# Shaping a nanobody against S100A13

A lysine stands out from a helix of S100 calcium binding protein A13, the target here, with threonines and phenylalanines close by. Our binder is a nanobody whose three loops, CDR1, CDR2 and CDR3, face this surface.

Target: MAAEPLTELELAIETVVTTFFTFAKQEGQKGSLSTREFKELVTQQLPHLLKDVGSLDEKMKSLDINQDSELKFNEYWRLIGELAKEMKKKKGRKK

Starting binder: QVQLQESGGGLVQAGGSLRLSCAASGSSFSTLIMGWYRQAPGKQRELVAVIDRVITLYADSVKGRFTISRDNAKNTVYLQMDSLRPEDTAVYYCNADRPLFDLTEYWGQGTQVTVSS

In silico complex, binder last:
């Protein structure tokens, strides 16, 4: 039985997931992003969507629920959802 | 399960080049996050480079000199090492991770790279 290729939407979801873990491999705990890894991920992979967010340190703190300077996958996923909502707002605004 | 076999290590003079290969067997190769780590005597293992489907990352100490790449048809990841320095001397390990399972990392046995001055 041959495996069928992922659809474009499935590939997009996989990309969101693998991006987190790829950056998390660099230091510390592999299941979370350090502050450095978070900043690197944002600057390399989200430069257009987080351009106007202000301090990345403050953004990290707002996402990091238990304030241990590590961002877990669920907290990262919340950022992804916020970005998707912002994209919808910009696309839907016409008068 | 994933099994990893490194090759291509050896002795090379400073300024030279070497290409490491890591052949993977077992699970589907294209979904793996693949990487190269190195460990010099008395030092902790450190990340050298990592590659997934779309992203490559490098340690600052090797940027511009090393290139990670992969060939999905051959289930192989490569590390092209140019402008080698004596401080690049280490055992180089291939590593694989499956993010969708988050169960285990897989490691090769290591291959020695020695750069003489």
């Amino acid at each position: 039985m041959a495996a069928e290729p992922l659809t474009e939407l499935e590939l997009a979801i996989e990309t969101v997931v693998t991006t987190f873990f790829t950056f998390a491999k660099q230091e510390g705990q592999k299941g979370s992003l350090s502050t450095r890894e978070f900043k690197e991920l944002v600057t390399q992979q989200l430069p257009h969507l987080l351009k106007d967010v202000g301090s990345l340190d403050e953004k990290m703190k707002s996402l990091d629920i238990n304030q241990d300077s590590e961002l877990k996958f669920n907290e990262y996923w919340r950022l992804i959802g916020e970005l998707a909502k912002e994209m919808k707002k910009k696309k839907g605004r016409k008068k | 399960q994933v099994q990893l076999q490194e090759s291509g290590g050896g002795l090379v003079q400073a300024g030279g080049s070497l290409r490491l290969s890591c052949a993977a067997s077992g699970s589907s190769f294209s979904t793996l996050i693949m990487g190269w780590y190195r460990q010099a005597p008395g030092k902790q293992r450190e990340l050298v480079a990592v590659i997934d489907r779309v992203i490559t990352l490098y340690a600052d100490s090797v940027k511009g000199r090393f290139t990670i790449s992969r060939d999905n048809a051959k289930n192989t990841v490569y590390l092209q090492m140019d402008s080698l320095r004596p401080e690049d001397t280490a055992v180089y390990y291939c590593n694989a991770d499956r993010p969708l399972f988050d169960l285990t990392e897989y490691w090769g046995q290591g291959t020695q790279v020695t750069v003489s001055s």

Every structure and every effect on binding below comes from computation, not experiment. Numbering runs sequentially along each chain and follows no antibody scheme. Each step mutates the incumbent, the best design so far, and is judged against it.

## Step 1: p.Leu100Val

Problem: Binder Leu100, in CDR3, grazes target Val17. How would binding shift with p.Leu100Val?

Solution: It would probably not shift, so the incumbent stays. Valine rests more fully against Val17, but this small hydrophobic contact apparently adds little.

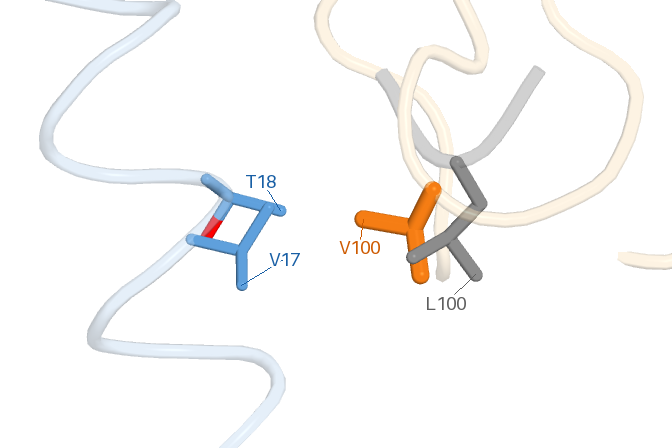
The p.Leu100Val site near target Val17 and Thr18, with the old side chain gray, the new one orange and target residues blue. Dashes in these pictures mark polar contacts in a single prediction; the discussion ignores those that don't recur across predictions.

## Step 2: p.Asp52His

Problem: Binder Asp52, in CDR2, lies against target Thr22 and hydrogen-bonds to it. Does p.Asp52His improve or worsen binding?

Solution: It is predicted to worsen it, and is dropped. The variant cannot be placed reliably on the target. A bulky ring may fit poorly where a compact carboxylate meets the threonine hydroxyl.

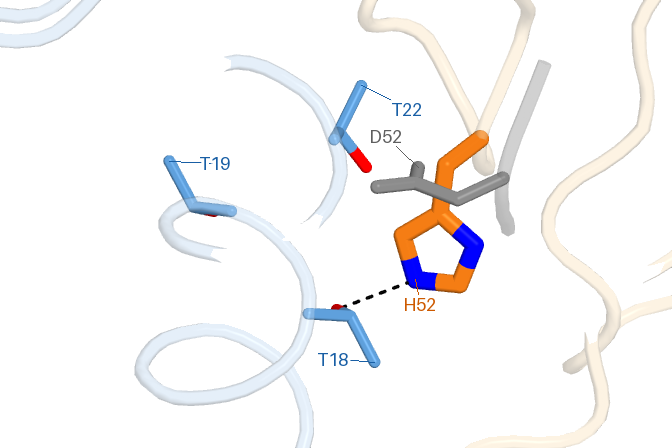
The p.Asp52His site beside target Thr18, Thr19 and Thr22.

## Step 3: p.Thr31His

Problem: Binder Thr31, in CDR1, only brushes target Glu14. Does p.Thr31His leave the target bound more firmly?

Solution: Yes, more firmly in the model, and this becomes the incumbent. Histidine contacts target Leu6 and Glu14 and hydrogen-bonds to the latter, while binder Arg53 gains a salt bridge to that same glutamate. The larger side chain probably spans a gap that threonine leaves open.

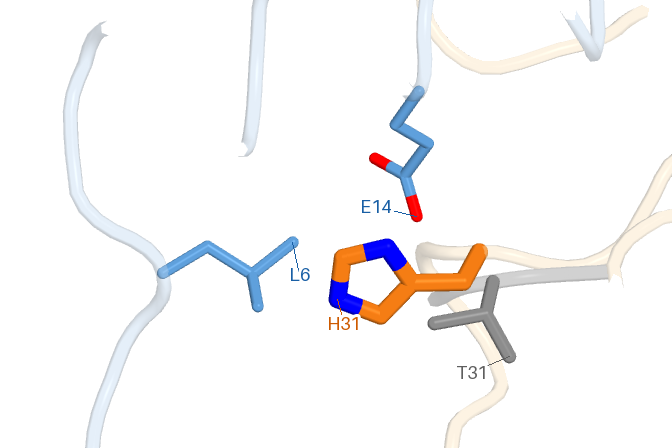
The p.Thr31His site with target Leu6 and Glu14.

## Step 4: p.Pro99Val and p.Leu103Gly

Problem: In CDR3, binder Pro99 rests on target Phe21, which Leu103 skims. What consequence do p.Pro99Val and p.Leu103Gly have?

Solution: Predicted binding becomes stronger, and both are kept. Valine retains the Phe21 contact, while glycine makes no lasting one. Binder Asp52 and Leu100 now reach target Thr18, and framework Leu47 meets target Lys25, although binder Asn95 loses its hydrogen bond to that lysine. A more flexible loop may settle better, but neither mutation can be credited alone.

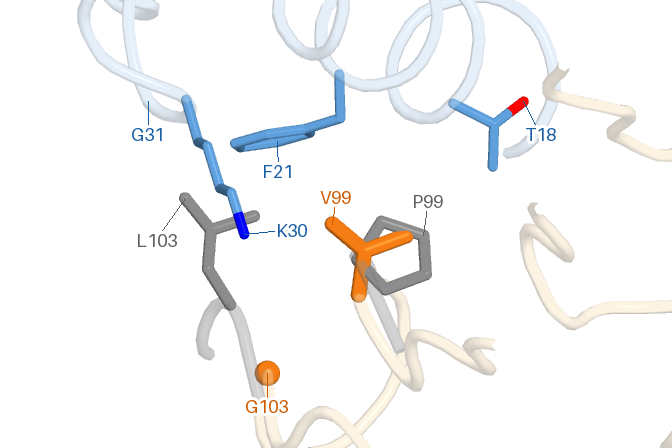
The p.Pro99Val and p.Leu103Gly sites near target Thr18, Phe21 and Lys30.

## Step 5: p.Ile33Leu and p.Glu105Trp

Problem: Binder Ile33, in CDR1, sits against target Thr18, Phe21 and Lys25. Glu105, in CDR3, forms salt bridges with target Lys25 and Lys30. Does binding rise after p.Ile33Leu and p.Glu105Trp?

Solution: No, it falls steeply in the prediction, and the pair is discarded. No dependable bound arrangement emerges. Tryptophan cannot offset the lysines' charge, and leucine branches differently from isoleucine, so either could be responsible.

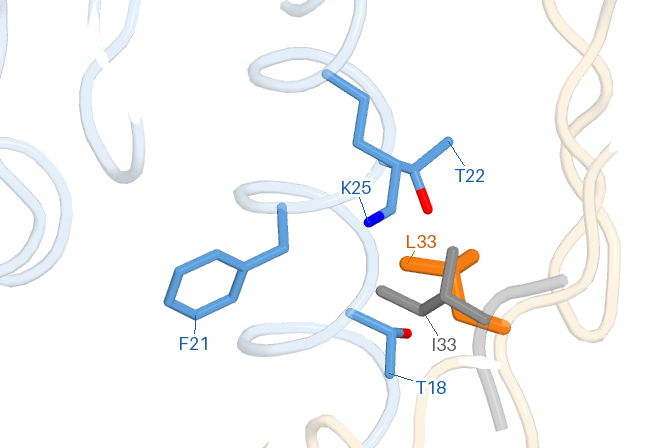
The p.Ile33Leu site among target Thr18, Phe21, Thr22 and Lys25.

## Step 6: p.Ile33Thr and p.Ile55Leu

Problem: Binder Ile33 again covers target Thr18, Phe21 and Lys25, while Ile55, in CDR2, meets target Thr19, Phe23 and Gln45. How would binding shift with p.Ile33Thr and p.Ile55Leu?

Solution: It would likely weaken, so the incumbent stands. Threonine keeps only Lys25, leucine trades Thr19 for Thr22, and binder Arg53 leans onto target Glu14. Lost hydrophobic cover over Phe21 is a plausible cause, though the mutations are not separated.

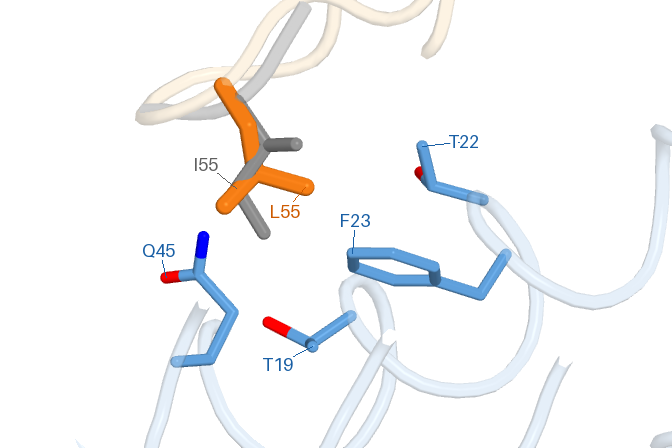
The p.Ile55Leu site with target Thr19, Thr22, Phe23 and Gln45.

## Step 7: p.Ser30Glu and p.Thr104Arg

Problem: Neither binder Ser30, in CDR1, nor Thr104, in CDR3, consistently touches the target. Do p.Ser30Glu and p.Thr104Arg improve or worsen binding?

Solution: They improve it in the model, and both carry forward. Neither new side chain holds a contact with the target either, so the contacts leave this gain unexplained.

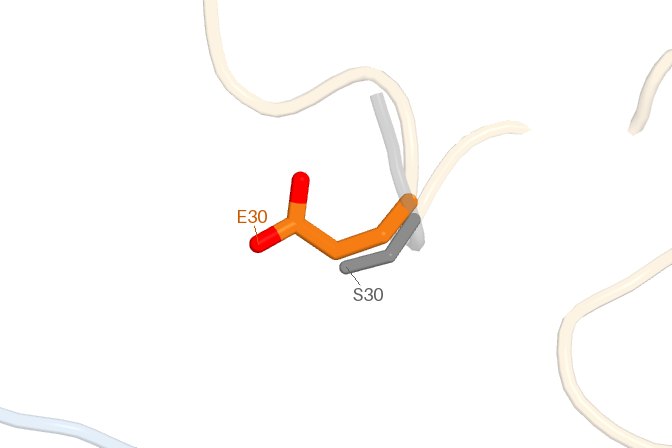
The p.Ser30Glu site, with no target residue near enough to draw.

## Step 8: p.Leu57Phe and p.Leu100Ile

Problem: Binder Leu57, in CDR2, nestles against target Thr22, Phe23 and Gln26. Leu100 now lies along target Glu14, Val17 and Thr18. Do p.Leu57Phe and p.Leu100Ile leave the target bound more firmly?

Solution: No, far less firmly by prediction, and neither is kept. Phenylalanine leaves Thr22 and Phe23, touching Gln26 and Glu40 instead, and isoleucine retains only Glu14. The ring may be too large for leucine's niche, but both positions lose hydrophobic contact.

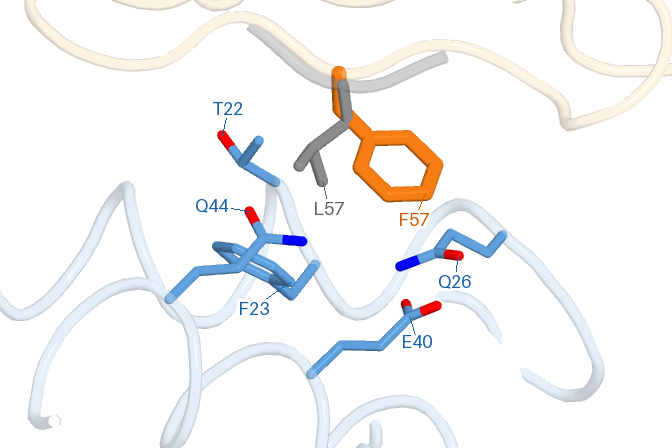
The p.Leu57Phe site near target Thr22, Phe23, Gln26 and Glu40.

## Step 9: p.Val54His and p.Thr56Ala

Problem: In CDR2, binder Val54 just reaches target Thr15, and Thr56 has no stable contact. What consequence do p.Val54His and p.Thr56Ala have?

Solution: Essentially none is predicted, and the incumbent remains. Histidine touches and hydrogen-bonds to Thr15, while alanine stays clear. Losses may cancel that gain: binder Arg53 gives up its hydrogen bond to the target Leu11 backbone, and binder Glu105 its salt bridge to target Lys25. Binder Lys63 also nears the like-charged target Arg36.

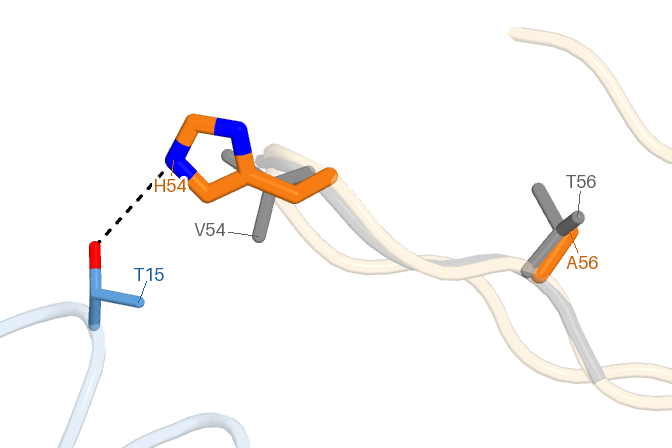
The p.Val54His and p.Thr56Ala sites near target Thr15.

## Step 10: p.Val54His

Problem: Binder Val54 still only grazes target Thr15. Does binding rise after p.Val54His alone?

Solution: No, computed binding stays about flat, and valine is retained. Histidine lies against Thr15 without the hydrogen bond, and binder Ile55 picks up target Thr22. This position seems too peripheral for the extra contact to matter.

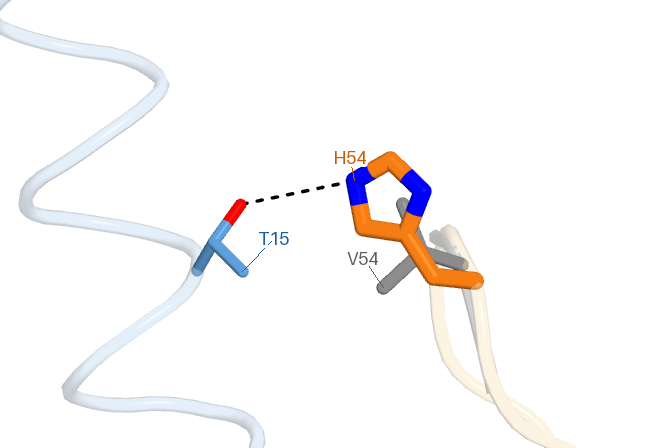
The p.Val54His site beside target Thr15.

## Step 11: p.Arg98Asp and p.Asp102Thr

Problem: Binder Arg98 and Asp102, in CDR3, have no persistent target partner. How would binding shift with p.Arg98Asp and p.Asp102Thr?

Solution: It would probably not shift, so neither is adopted. The replacements also stay off the target, which may explain why altered charges are tolerated. Binder Leu100 loses target Val17 and Thr18 at no evident cost.

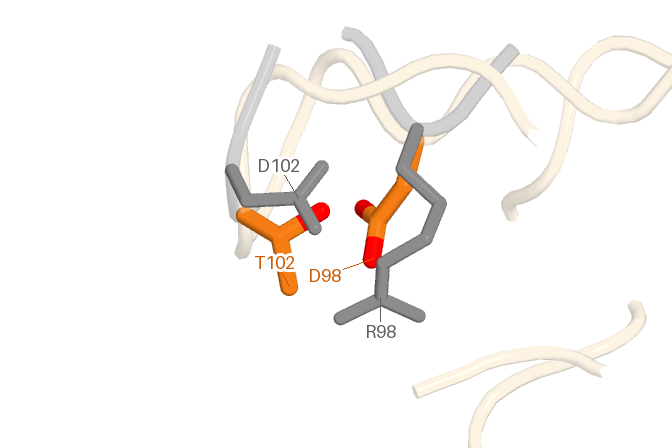
The p.Arg98Asp and p.Asp102Thr sites, with no target residue near enough to draw.

## Step 12: p.Val54His and p.Arg98Asp

Problem: Binder Val54 brushes target Thr15, and Arg98 lacks a regular contact. Do p.Val54His and p.Arg98Asp together improve or worsen binding?

Solution: Neither; the pair looks neutral in the model and is set aside. Histidine only skims Thr15, and aspartate finds no partner. Binder Ile55 gains target Thr22, while Leu100 again releases target Val17 and Thr18, suggesting those contacts are dispensable.

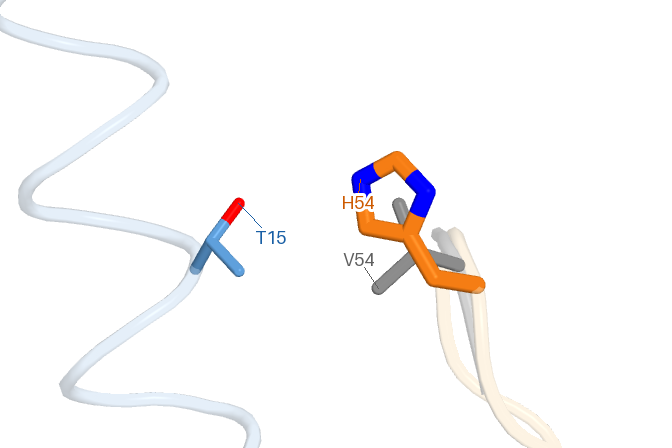
The p.Val54His site and target Thr15.

## Step 13: p.Val54Ala and p.Asp97Pro

Problem: Binder Val54 lightly touches target Thr15. Asp97, in CDR3, lies against target Lys25 and forms a salt bridge with it. Do p.Val54Ala and p.Asp97Pro leave the target bound more firmly?

Solution: No, much less firmly by prediction, and both are rejected. The model finds no trustworthy placement. Proline is the likelier cause, since it removes the charge and constrains the backbone, but it is not tested alone.

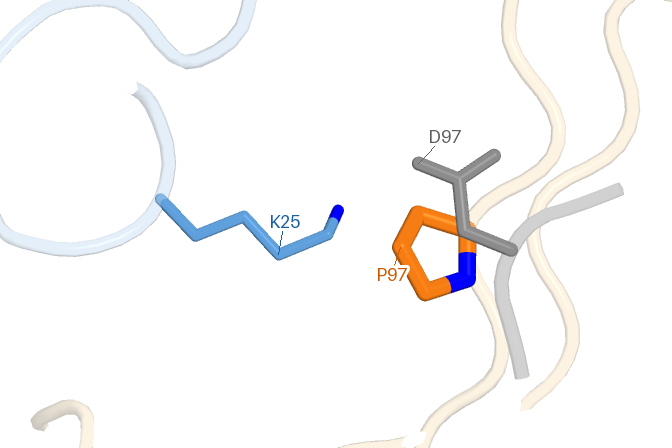
The p.Asp97Pro site near target Lys25, with the variant laid onto the earlier design's pose.

## Step 14: p.Ile33Phe and p.Tyr58Phe

Problem: Binder Ile33 contacts target Thr18, Phe21 and Lys25, while Tyr58, in CDR2, grazes target Gln26. What consequence do p.Ile33Phe and p.Tyr58Phe have?

Solution: Predicted binding becomes much weaker, and the incumbent holds. The complex has no reliable geometry. Every variant replacing Ile33 fares worse, suggesting a need for its particular shape, although each carries a second mutation.

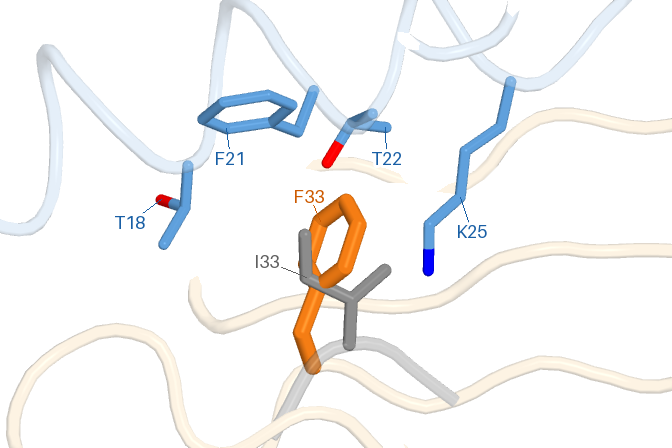
The p.Ile33Phe site among target Thr18, Phe21, Thr22 and Lys25.

## Step 15: p.Ile55Thr and p.Asp97Leu

Problem: Binder Ile55 spans target Thr19, Phe23 and Gln45, and Asp97 pairs with target Lys25. Does binding rise after p.Ile55Thr and p.Asp97Leu?

Solution: No, it is expected to fall, and the pair is dropped. Threonine keeps only Phe23. Leucine touches target Phe21 and Lys25 but cannot form a salt bridge, and binder Leu100 slips off target Val17 and Thr18. New hydrogen bonds from binder Tyr37 and Asn95 to Lys25 apparently fail to compensate.

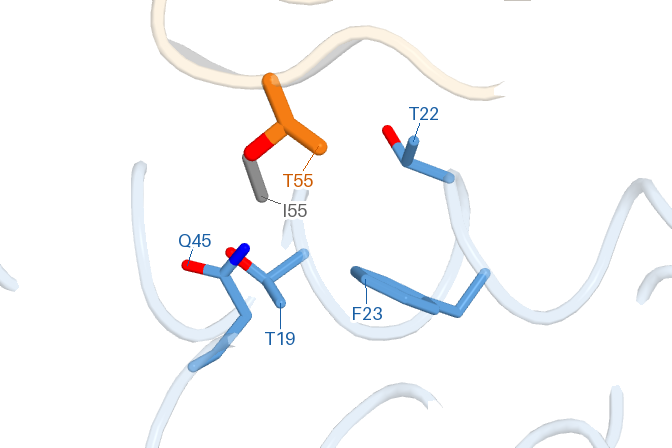
The p.Ile55Thr site with target Thr19, Thr22, Phe23 and Gln45.

## Step 16: p.Arg53Glu and p.Leu57Phe

Problem: Binder Arg53, in CDR2, rests on target Leu11, hydrogen-bonds to its backbone and to Thr15, and forms a salt bridge with Glu14. Binder Leu57 meets target Thr22, Phe23 and Gln26. How would binding shift with p.Arg53Glu and p.Leu57Phe?

Solution: It would likely weaken sharply, so neither is kept. No convincing bound structure appears. Glutamate would face Glu14 with a like charge, and p.Leu57Phe also features in step 8's large drop, so both are suspect.

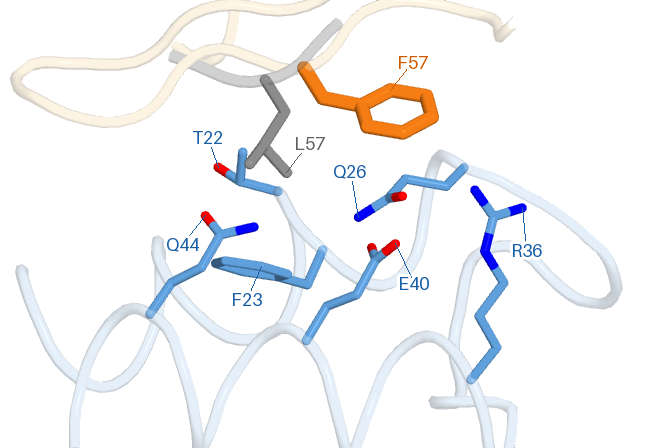
The p.Leu57Phe site near target Thr22, Phe23, Gln26 and Glu40.

## The resulting design

The best design is the incumbent from step 7, carrying p.Ser30Glu, p.Thr31His, p.Pro99Val, p.Leu103Gly and p.Thr104Arg. It is predicted to bind far better than the starting binder, with moderate confidence in the modelled interface.

Final binder: QVQLQESGGGLVQAGGSLRLSCAASGSSFEHLIMGWYRQAPGKQRELVAVIDRVITLYADSVKGRFTISRDNAKNTVYLQMDSLRPEDTAVYYCNADRVLFDGREYWGQGTQVTVSS

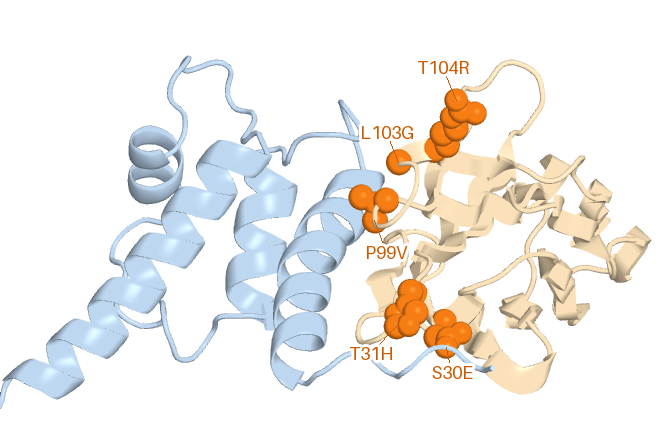
The whole final complex, with the target pale blue, the binder pale orange and side chains that differ from the start as orange spheres.

## What this target wants

The predictions favor complementary charges along the target's helix. Binder Asp97 and Glu105 meet target Lys25, with Glu105 also reaching Lys30, while binder Arg53 and His31 engage target Glu14. Between these groups, the compact binder Asp52 hydrogen-bonds to target Thr22.

They also favor medium-sized aliphatic side chains over the target's phenylalanines: binder Ile33 and Val99 against Phe21, and Ile55 and Leu57 against Phe23. Binder positions 54, 56, 98 and 102 tolerate some change without a predicted gain.

The predictions disfavor rings at binder positions 33, 52 and 57, other departures from isoleucine at 33 and 55, and loss of the charges at 53, 97 and 105. Of these warnings, only the one at 52 rests on a lone mutation; the rest are inferred from pairs.